# Fitting a minibinder to a DUF4269 protein

The surface covered by the binder was a strip of hydrophobic and aromatic side chains with arginines at one end, assembled from helices, loops and a short strand. It belonged to a DUF4269 domain-containing protein from Pontibacillus yanchengensis, and the 63-residue, two-helix binder lay along it mainly through its first helix.

Target sequence: MYFDSLKKLQIGNEKQKKAYEAIRKLGIVRDLSAFHPIICGTIPIGIDVEASDLDIVCEVEDFDLFEQMVVHLYKKRKGFRVKRLTVKGIDSVKVNFFWEGLEFELFGQSVPSYLQPAFQHMVIEHYIMGKTPHIRAQVINLKTKGYKTEPAFCKVLELEGDPYEALLQYGKKEGIV

Starting binder: MLTEKQRRRINLLIAFLELEIGNIEIEIDALEDDDDDDDDDIIEELKSEKREAEFILEILKSL

Here is the predicted structure of the unmutated complex.
Amino acid sequence: MYFDSLKKLQIGNEKQKKAYEAIRKLGIVRDLSAFHPIICGTIPIGIDVEASDLDIVCEVEDFDLFEQMVVHLYKKRKGFRVKRLTVKGIDSVKVNFFWEGLEFELFGQSVPSYLQPAFQHMVIEHYIMGKTPHIRAQVINLKTKGYKTEPAFCKVLELEGDPYEALLQYGKKEGIV
Amino acid sequence: MLTEKQRRRINLLIAFLELEIGNIEIEIDALEDDDDDDDDDIIEELKSEKREAEFILEILKSL
């Protein structure tokens, strides 16, 4: 199962087109290249809804340096805020701001970007929809009713327990991750 | 020949490289829209990085 080129967002749905242009105009991929950014979440895989934000996962070892850089680059953007937090015992940093009508959310941990949960969930979700295409519409329908992505997949797949753990275990069982 | 665990790790790396190639393409597009001649060397370096990633990607997909 292969990801389509991110360049194909240019010809995708309205939010995908907006996201592509917003990323390109901001220059965020180049600005953050030292932190190995990966564009993740619902927009790259085409299950976005109106409220969907643009998620970017980063590998961050020096949190002070990362924070100084994002403040320098994005402080003047509408709604800019940065906070440090702990997610399941792992030191993390989250950055939010608005640009070109989209909310950007940057998330950094001292973990390679391709090993972070957000990336693994996106890979699993993409695989499921490629294998069983009718699931895409079912997930989008649940998301428009207020479900978050991983809970929506778990409801459609009838997986029990914590949705984020259940979906990860599903992906391991299926040999995806 | 590959273990199940090795296959799963390779799948993650394939997905990662596909998205990295996309990042490079976005950077090239951003620089090509810019009417600044200073960007030509950067664009050529990015294109070279893309070719290297595509080569590695094809190797991983063949496993």

All structures and binding effects here were computed, and none was tested experimentally. Residues spelled out in full belong to the binder, and three-letter names belong to the target.

## Round 1

We begin with arginine 8 to methionine, glutamate 18 to valine and isoleucine 42 to aspartate. The arginine had rested on the target's Gly175 and Val177, the glutamate had hydrogen-bonded to the Phe3 backbone, and the isoleucine had grazed Arg30.

Predicted affinity fell, and no reliable pose emerged. Valine's inability to make that hydrogen bond may have contributed.

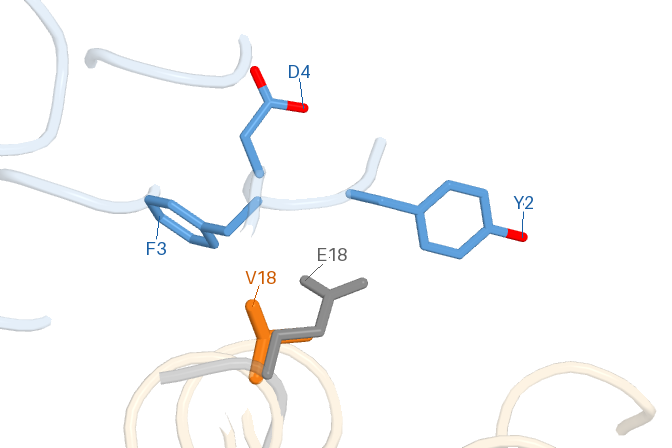
Glutamate 18 to valine, overlaid on the earlier pose near Tyr2 and Phe3, with the old side chain gray, the new one orange and target residues blue. The close-ups each come from a single predicted structure, whose polar contacts are dashed; the text goes by what most predictions agree on, which may be fewer bonds.

## Round 2

Next came arginine 8 to lysine, leucine 19 to alanine and aspartate 33 to asparagine. Besides the arginine's packing, these involved the leucine's contacts with Phe3, Leu6 and Phe119 and the aspartate's salt bridge to Arg24.

The variant was predicted to bind worse and could not be placed with confidence. Alanine probably left a hydrophobic hollow unfilled.

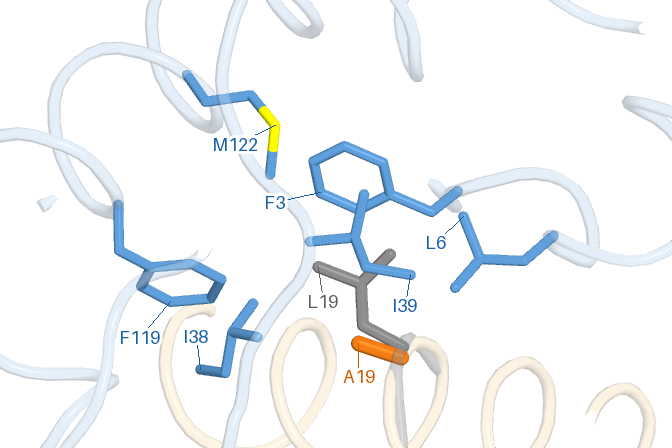
Leucine 19 to alanine, overlaid on the earlier pose near Phe3, Leu6 and Phe119.

## Round 3

The mutations were asparagine 11 to aspartate, phenylalanine 16 to leucine and isoleucine 42 to valine. The asparagine had hydrogen-bonded to the Gly175 backbone, the phenylalanine had met Ile38 and Tyr114, and the isoleucine had skimmed Arg30.

Predicted affinity dropped sharply, leaving the pose uncertain. Losing a hydrogen-bond donor and an aromatic ring could each have mattered.

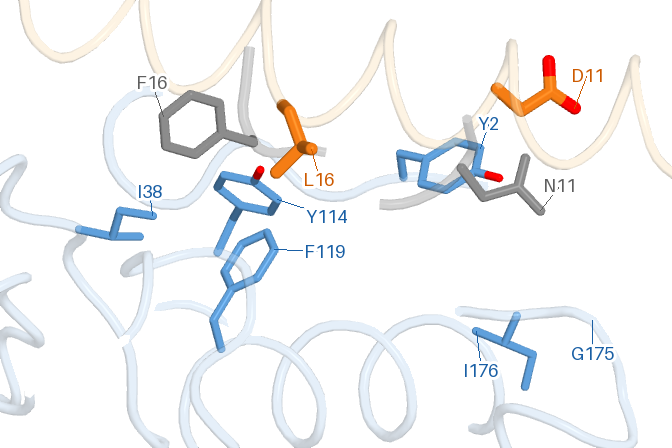
Phenylalanine 16 to leucine and asparagine 11 to aspartate, with Ile38, Tyr114 and Gly175.

## Round 4

Leucine 19 to alanine returned, alongside isoleucine 26 to tyrosine and aspartate 33 to glutamate. The leucine had lain against Phe3, the isoleucine among Leu6, Tyr20, Ile23 and Arg24, and the aspartate beside Arg24.

This was expected to hurt badly, and it gave no dependable pose. Perhaps it emptied one hollow while overfilling another.

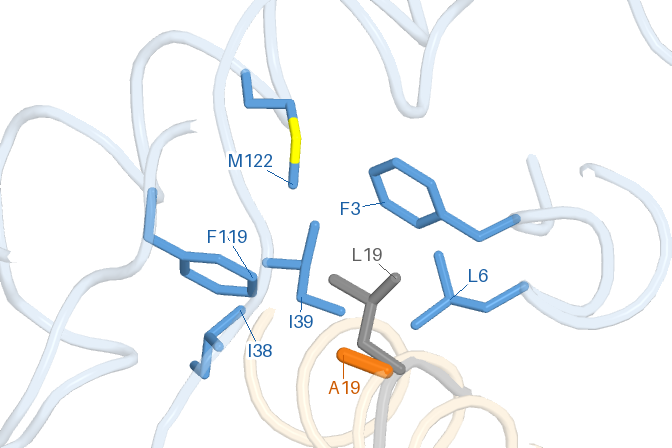
Leucine 19 to alanine, superimposed on the earlier pose beside Phe3, Leu6 and Phe119.

## Round 5

This round combined arginine 9 to asparagine, leucine 12 to arginine and phenylalanine 16 to methionine. The arginine had brushed Tyr114 and Leu115, the leucine had covered Phe119 and Val177, and the phenylalanine had touched Ile38 and Tyr114.

Predicted affinity decreased steeply, with no trustworthy placement. A charge on the hydrophobic patch at position 12 was one plausible cause.

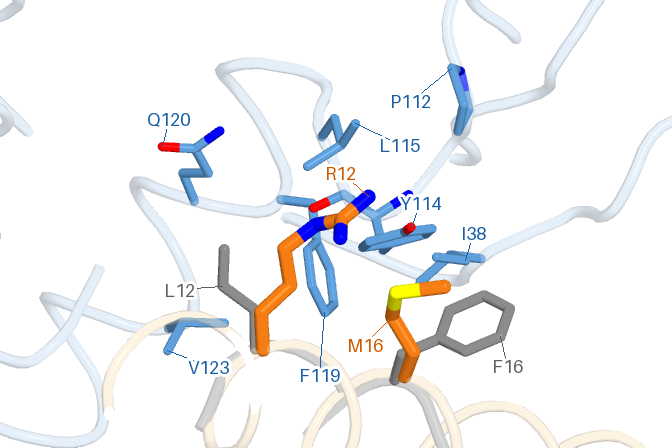
Leucine 12 to arginine and phenylalanine 16 to methionine, overlaid on the earlier pose near Ile38, Tyr114 and Phe119.

## Round 6

Here we had methionine 1 to serine, phenylalanine 16 to tyrosine and glycine 22 to tryptophan. The methionine had made no lasting contact, the phenylalanine had leaned on Ile38 and Tyr114, and the glycine had barely reached Leu6.

Predicted affinity rose, making this the current lead. Tyrosine kept the ring's partners and added Phe119, while tryptophan spread over Leu6 through Leu9, Ile39 and Pro44. Nearby backbone hydrogen bonds shifted too. Extra packing may have helped, but no mutation could be credited alone.

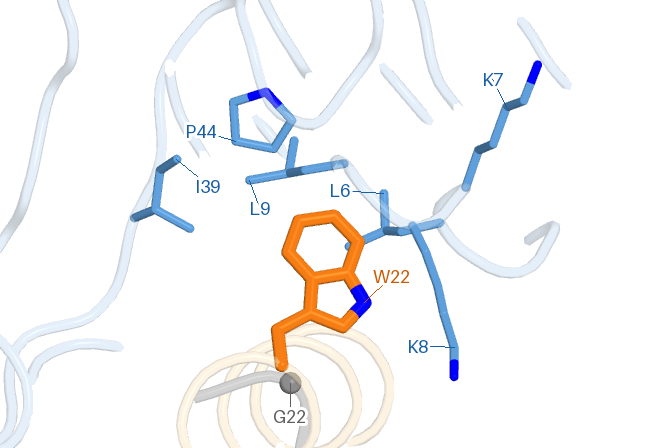
Glycine 22 to tryptophan, with Leu6, Leu9, Ile39 and Pro44.

## Round 7

The next set was leucine 19 to tyrosine, asparagine 23 to glutamine and aspartate 29 to serine. The leucine now sat among Leu6, Ile38, Ile39 and Phe119. The asparagine had hydrogen-bonded to the Pro37 backbone, and the aspartate to Tyr20.

The design was predicted to bind far worse and had no convincing pose. Tyrosine may have crowded the hollow, while the other mutations put hydrogen bonds at risk.

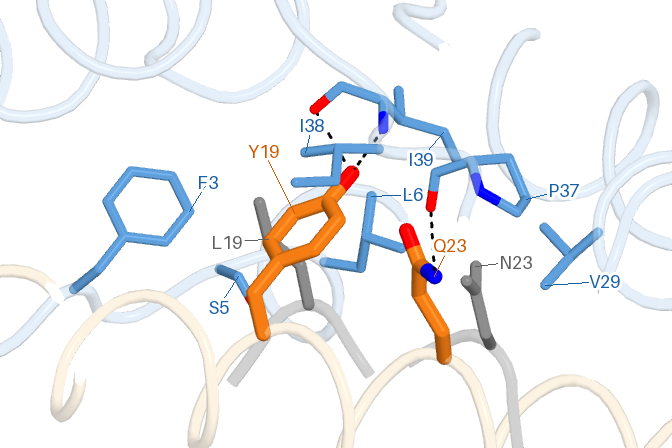
Leucine 19 to tyrosine and asparagine 23 to glutamine, with Leu6, Pro37 and Ile38.

## Round 8

Then came arginine 9 to isoleucine, leucine 19 to phenylalanine and glutamate 25 to glutamine. The arginine had grazed Leu115, the leucine had occupied its hollow, and the glutamate had formed a salt bridge with Lys8.

The combination was predicted to impair binding severely. Without a firm pose, a poorly fitting ring at position 19 remained only a suspicion.

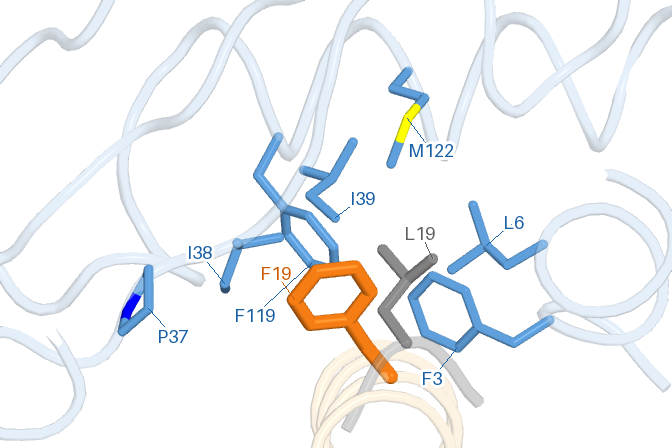
Leucine 19 to phenylalanine, with Phe3, Leu6, Ile38 and Phe119.

## Round 9

A single mutation followed, alanine 30 to arginine, where the alanine had only just reached Arg24.

Predicted affinity increased, and this became the current lead. The arginine packed against Arg24, although glutamate 27 lost touch with Val29. Its greater reach apparently outweighed the nearby positive charge.

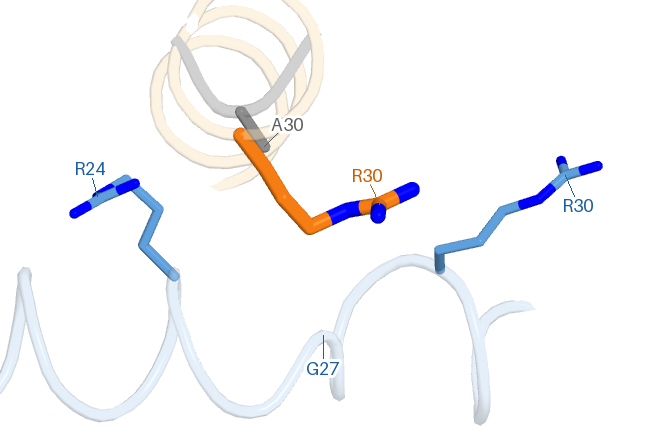
Alanine 30 to arginine, with the target's Arg24, Gly27 and Arg30.

## Round 10

This round paired glutamate 20 to glutamine with tryptophan 22 to glycine. In the current lead, the glutamate had rested on Ile38, and the tryptophan on Leu9 and Ile39.

The pair was predicted to improve binding and was carried forward. Both new residues touched the target only lightly, but arginine 8 gained Lys172, glutamate 18 met Tyr2, and asparagine 11 recovered its bond to Gly175. The helix may have settled better without the bulky ring or the charge. Either way, the tryptophan was dispensable.

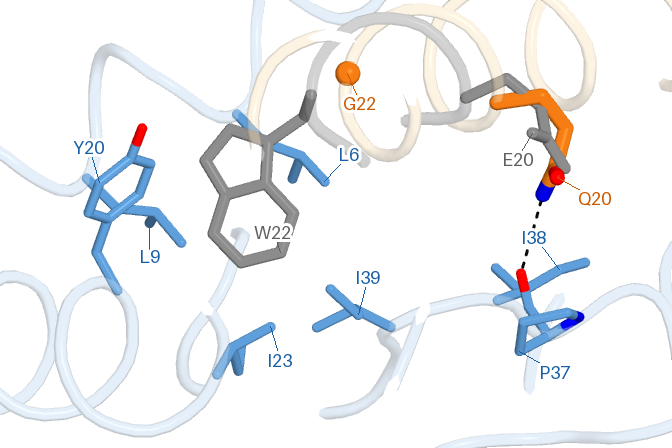
Tryptophan 22 to glycine and glutamate 20 to glutamine, with Leu9, Pro37, Ile38 and Ile39.

## Round 11

We turn to leucine 13 to phenylalanine and lysine 61 to valine. The leucine had contacted Tyr114, and the lysine, on the second helix, Tyr2.

Predicted affinity held about steady, so the current lead stayed. Phenylalanine still met Tyr114, valine made no steady contact, and asparagine 11 lost its Gly175 bond. Position 13 seemed to accept either hydrophobic side chain.

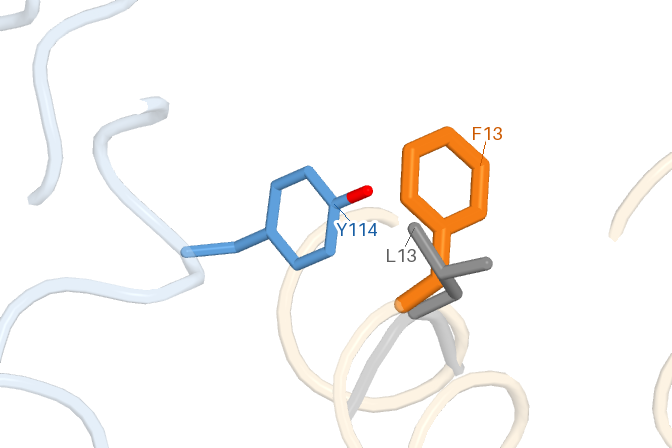
Leucine 13 to phenylalanine beside Tyr114.

## Round 12

The mutations were arginine 9 to glutamate and leucine 13 to glutamine, whose original side chains had covered Leu115 and Tyr114, respectively.

Predicted affinity declined. Both replacements merely brushed the target, and arginine 8 lost Lys172. The likely cost was poorer coverage of this nonpolar edge.

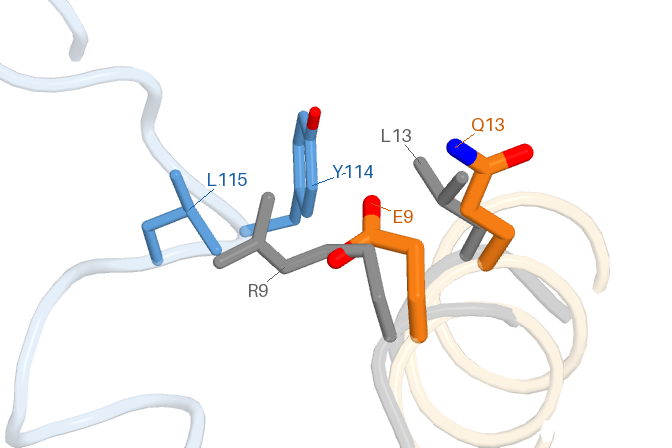
Arginine 9 to glutamate and leucine 13 to glutamine, with Tyr114 and Leu115.

## Round 13

Next were glutamate 4 to asparagine, glutamate 18 to methionine and glutamate 25 to methionine. The first had grazed Lys172, while the others had hydrogen-bonded to the Phe3 backbone and to Ser5.

These were expected to hurt greatly, and the pose was unresolved. Methionine could replace neither hydrogen bond, a possible explanation.

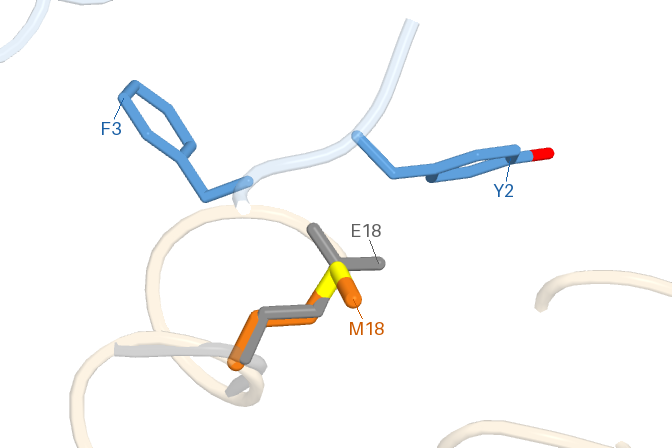
Glutamate 18 to methionine, overlaid on the earlier pose near Tyr2 and Phe3.

## Round 14

This round brought leucine 19 to methionine, aspartate 33 to lysine and isoleucine 42 to glutamate. The leucine had touched Phe3, Leu6 and Phe119, the aspartate had paired with Arg24, and the isoleucine had skimmed Arg30.

The variant was predicted to bind better and became the current lead. Methionine reached Phe3, Leu6, Ile38, Ile39 and Met122, while alanine 15 picked up Phe119. Glutamate formed a salt bridge with the target's Arg30, which no longer lay close to the binder's arginine 30. These gains plausibly offset lysine's packing against the like-charged Arg24, though none was isolated.

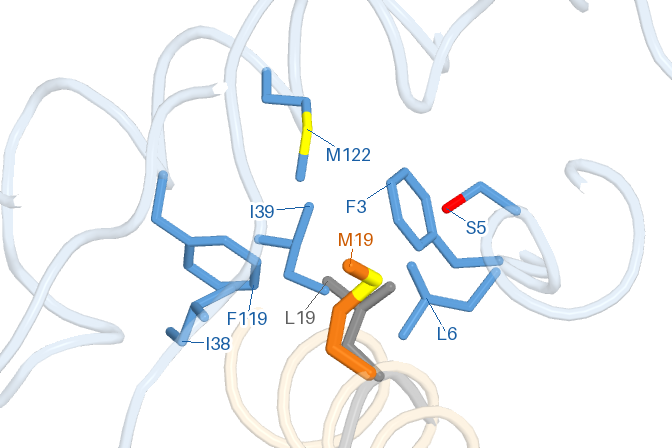
Leucine 19 to methionine, with Phe3, Leu6, Ile38, Ile39 and Met122.

## Round 15

Asparagine 23 to valine was tested alone. The asparagine had touched Val29 and hydrogen-bonded to the Pro37 backbone.

Predicted affinity fell. Valine kept Val29 but lost the hydrogen bond, and glutamine 20 lost its own bond to Pro37. That backbone apparently needed a polar partner.

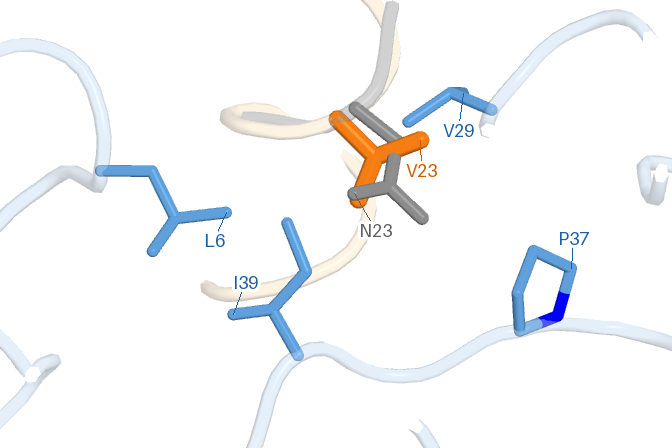
Asparagine 23 to valine, with Val29 and Pro37.

## Round 16

Another lone mutation was methionine 19 to isoleucine, in the hollow lined by Phe3, Leu6, Ile38, Ile39 and Met122.

Predicted affinity plunged. Isoleucine touched Phe3, Ile38 and Phe119 but missed Leu6, Ile39 and Met122, and alanine 15 lost Phe119. Branching close to the backbone probably suited this hollow poorly.

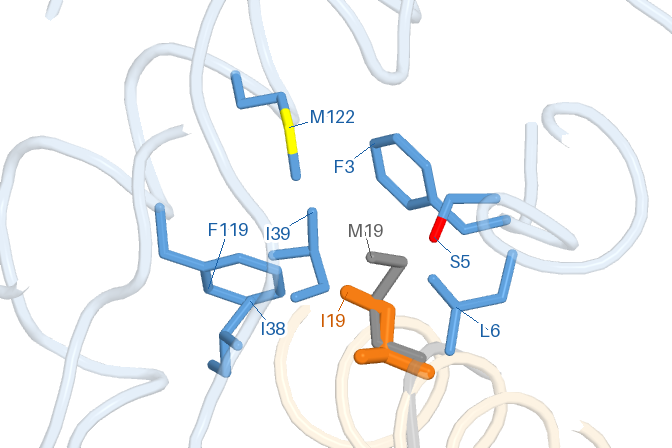
Methionine 19 to isoleucine, with Phe3, Leu6, Ile38, Phe119 and Met122.

## Round 17

Here the mutations were leucine 12 to aspartate, glutamine 20 to methionine and glutamate 25 to asparagine. The leucine had covered Phe119, Gln120 and Val177, the glutamine had bonded to Pro37, and the glutamate had grazed Lys7.

The set was predicted to impair binding heavily and yielded no credible pose. As in round 5, a charge at position 12 was a likely contributor.

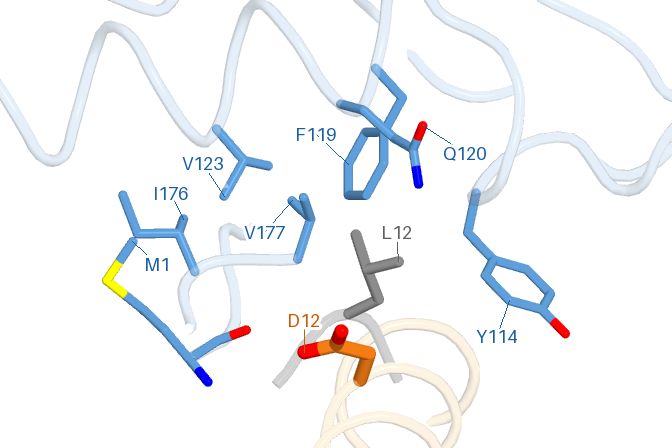
Leucine 12 to aspartate, with Phe119, Gln120 and Val177.

## What the target wanted

The round 14 design was the best overall, with a confidently modelled interface and a predicted affinity far above the start. It carried serine 1, tyrosine 16, methionine 19, glutamine 20, arginine 30, lysine 33 and glutamate 42.

Final binder: SLTEKQRRRINLLIAYLEMQIGNIEIEIDRLEKDDDDDDDDEIEELKSEKREAEFILEILKSL

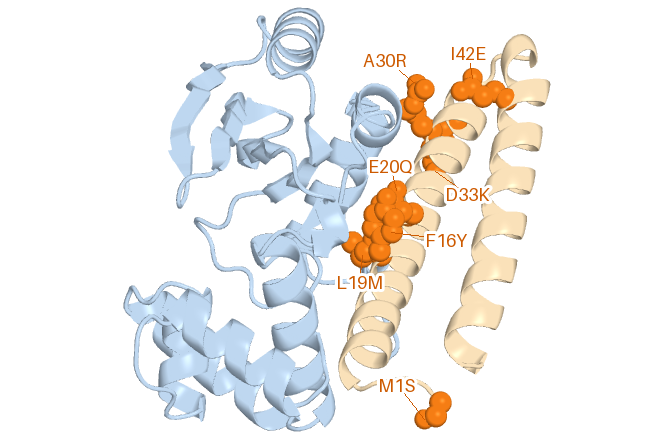
The final complex, with the target pale blue, the binder pale orange and side chains differing from the start as orange spheres.

The predictions favored a hydrophobic stripe on the binder's first helix: leucine 12 on Phe119, leucine or phenylalanine 13 on Tyr114, an aromatic ring at 16, flexible methionine at 19 and isoleucine 26 near Ile23. Around it they favored hydrogen-bonding side chains at 11, 18, 20 and 23 facing the target's backbone, arginine 30 against Arg24, and an acid at 42 opposite Arg30.

The clearest things to avoid were isoleucine at 19 and valine at 23. Charges at 12, alanine or rings at 19, and nonpolar residues at 18 were also disfavored, though only ever in combination with other mutations.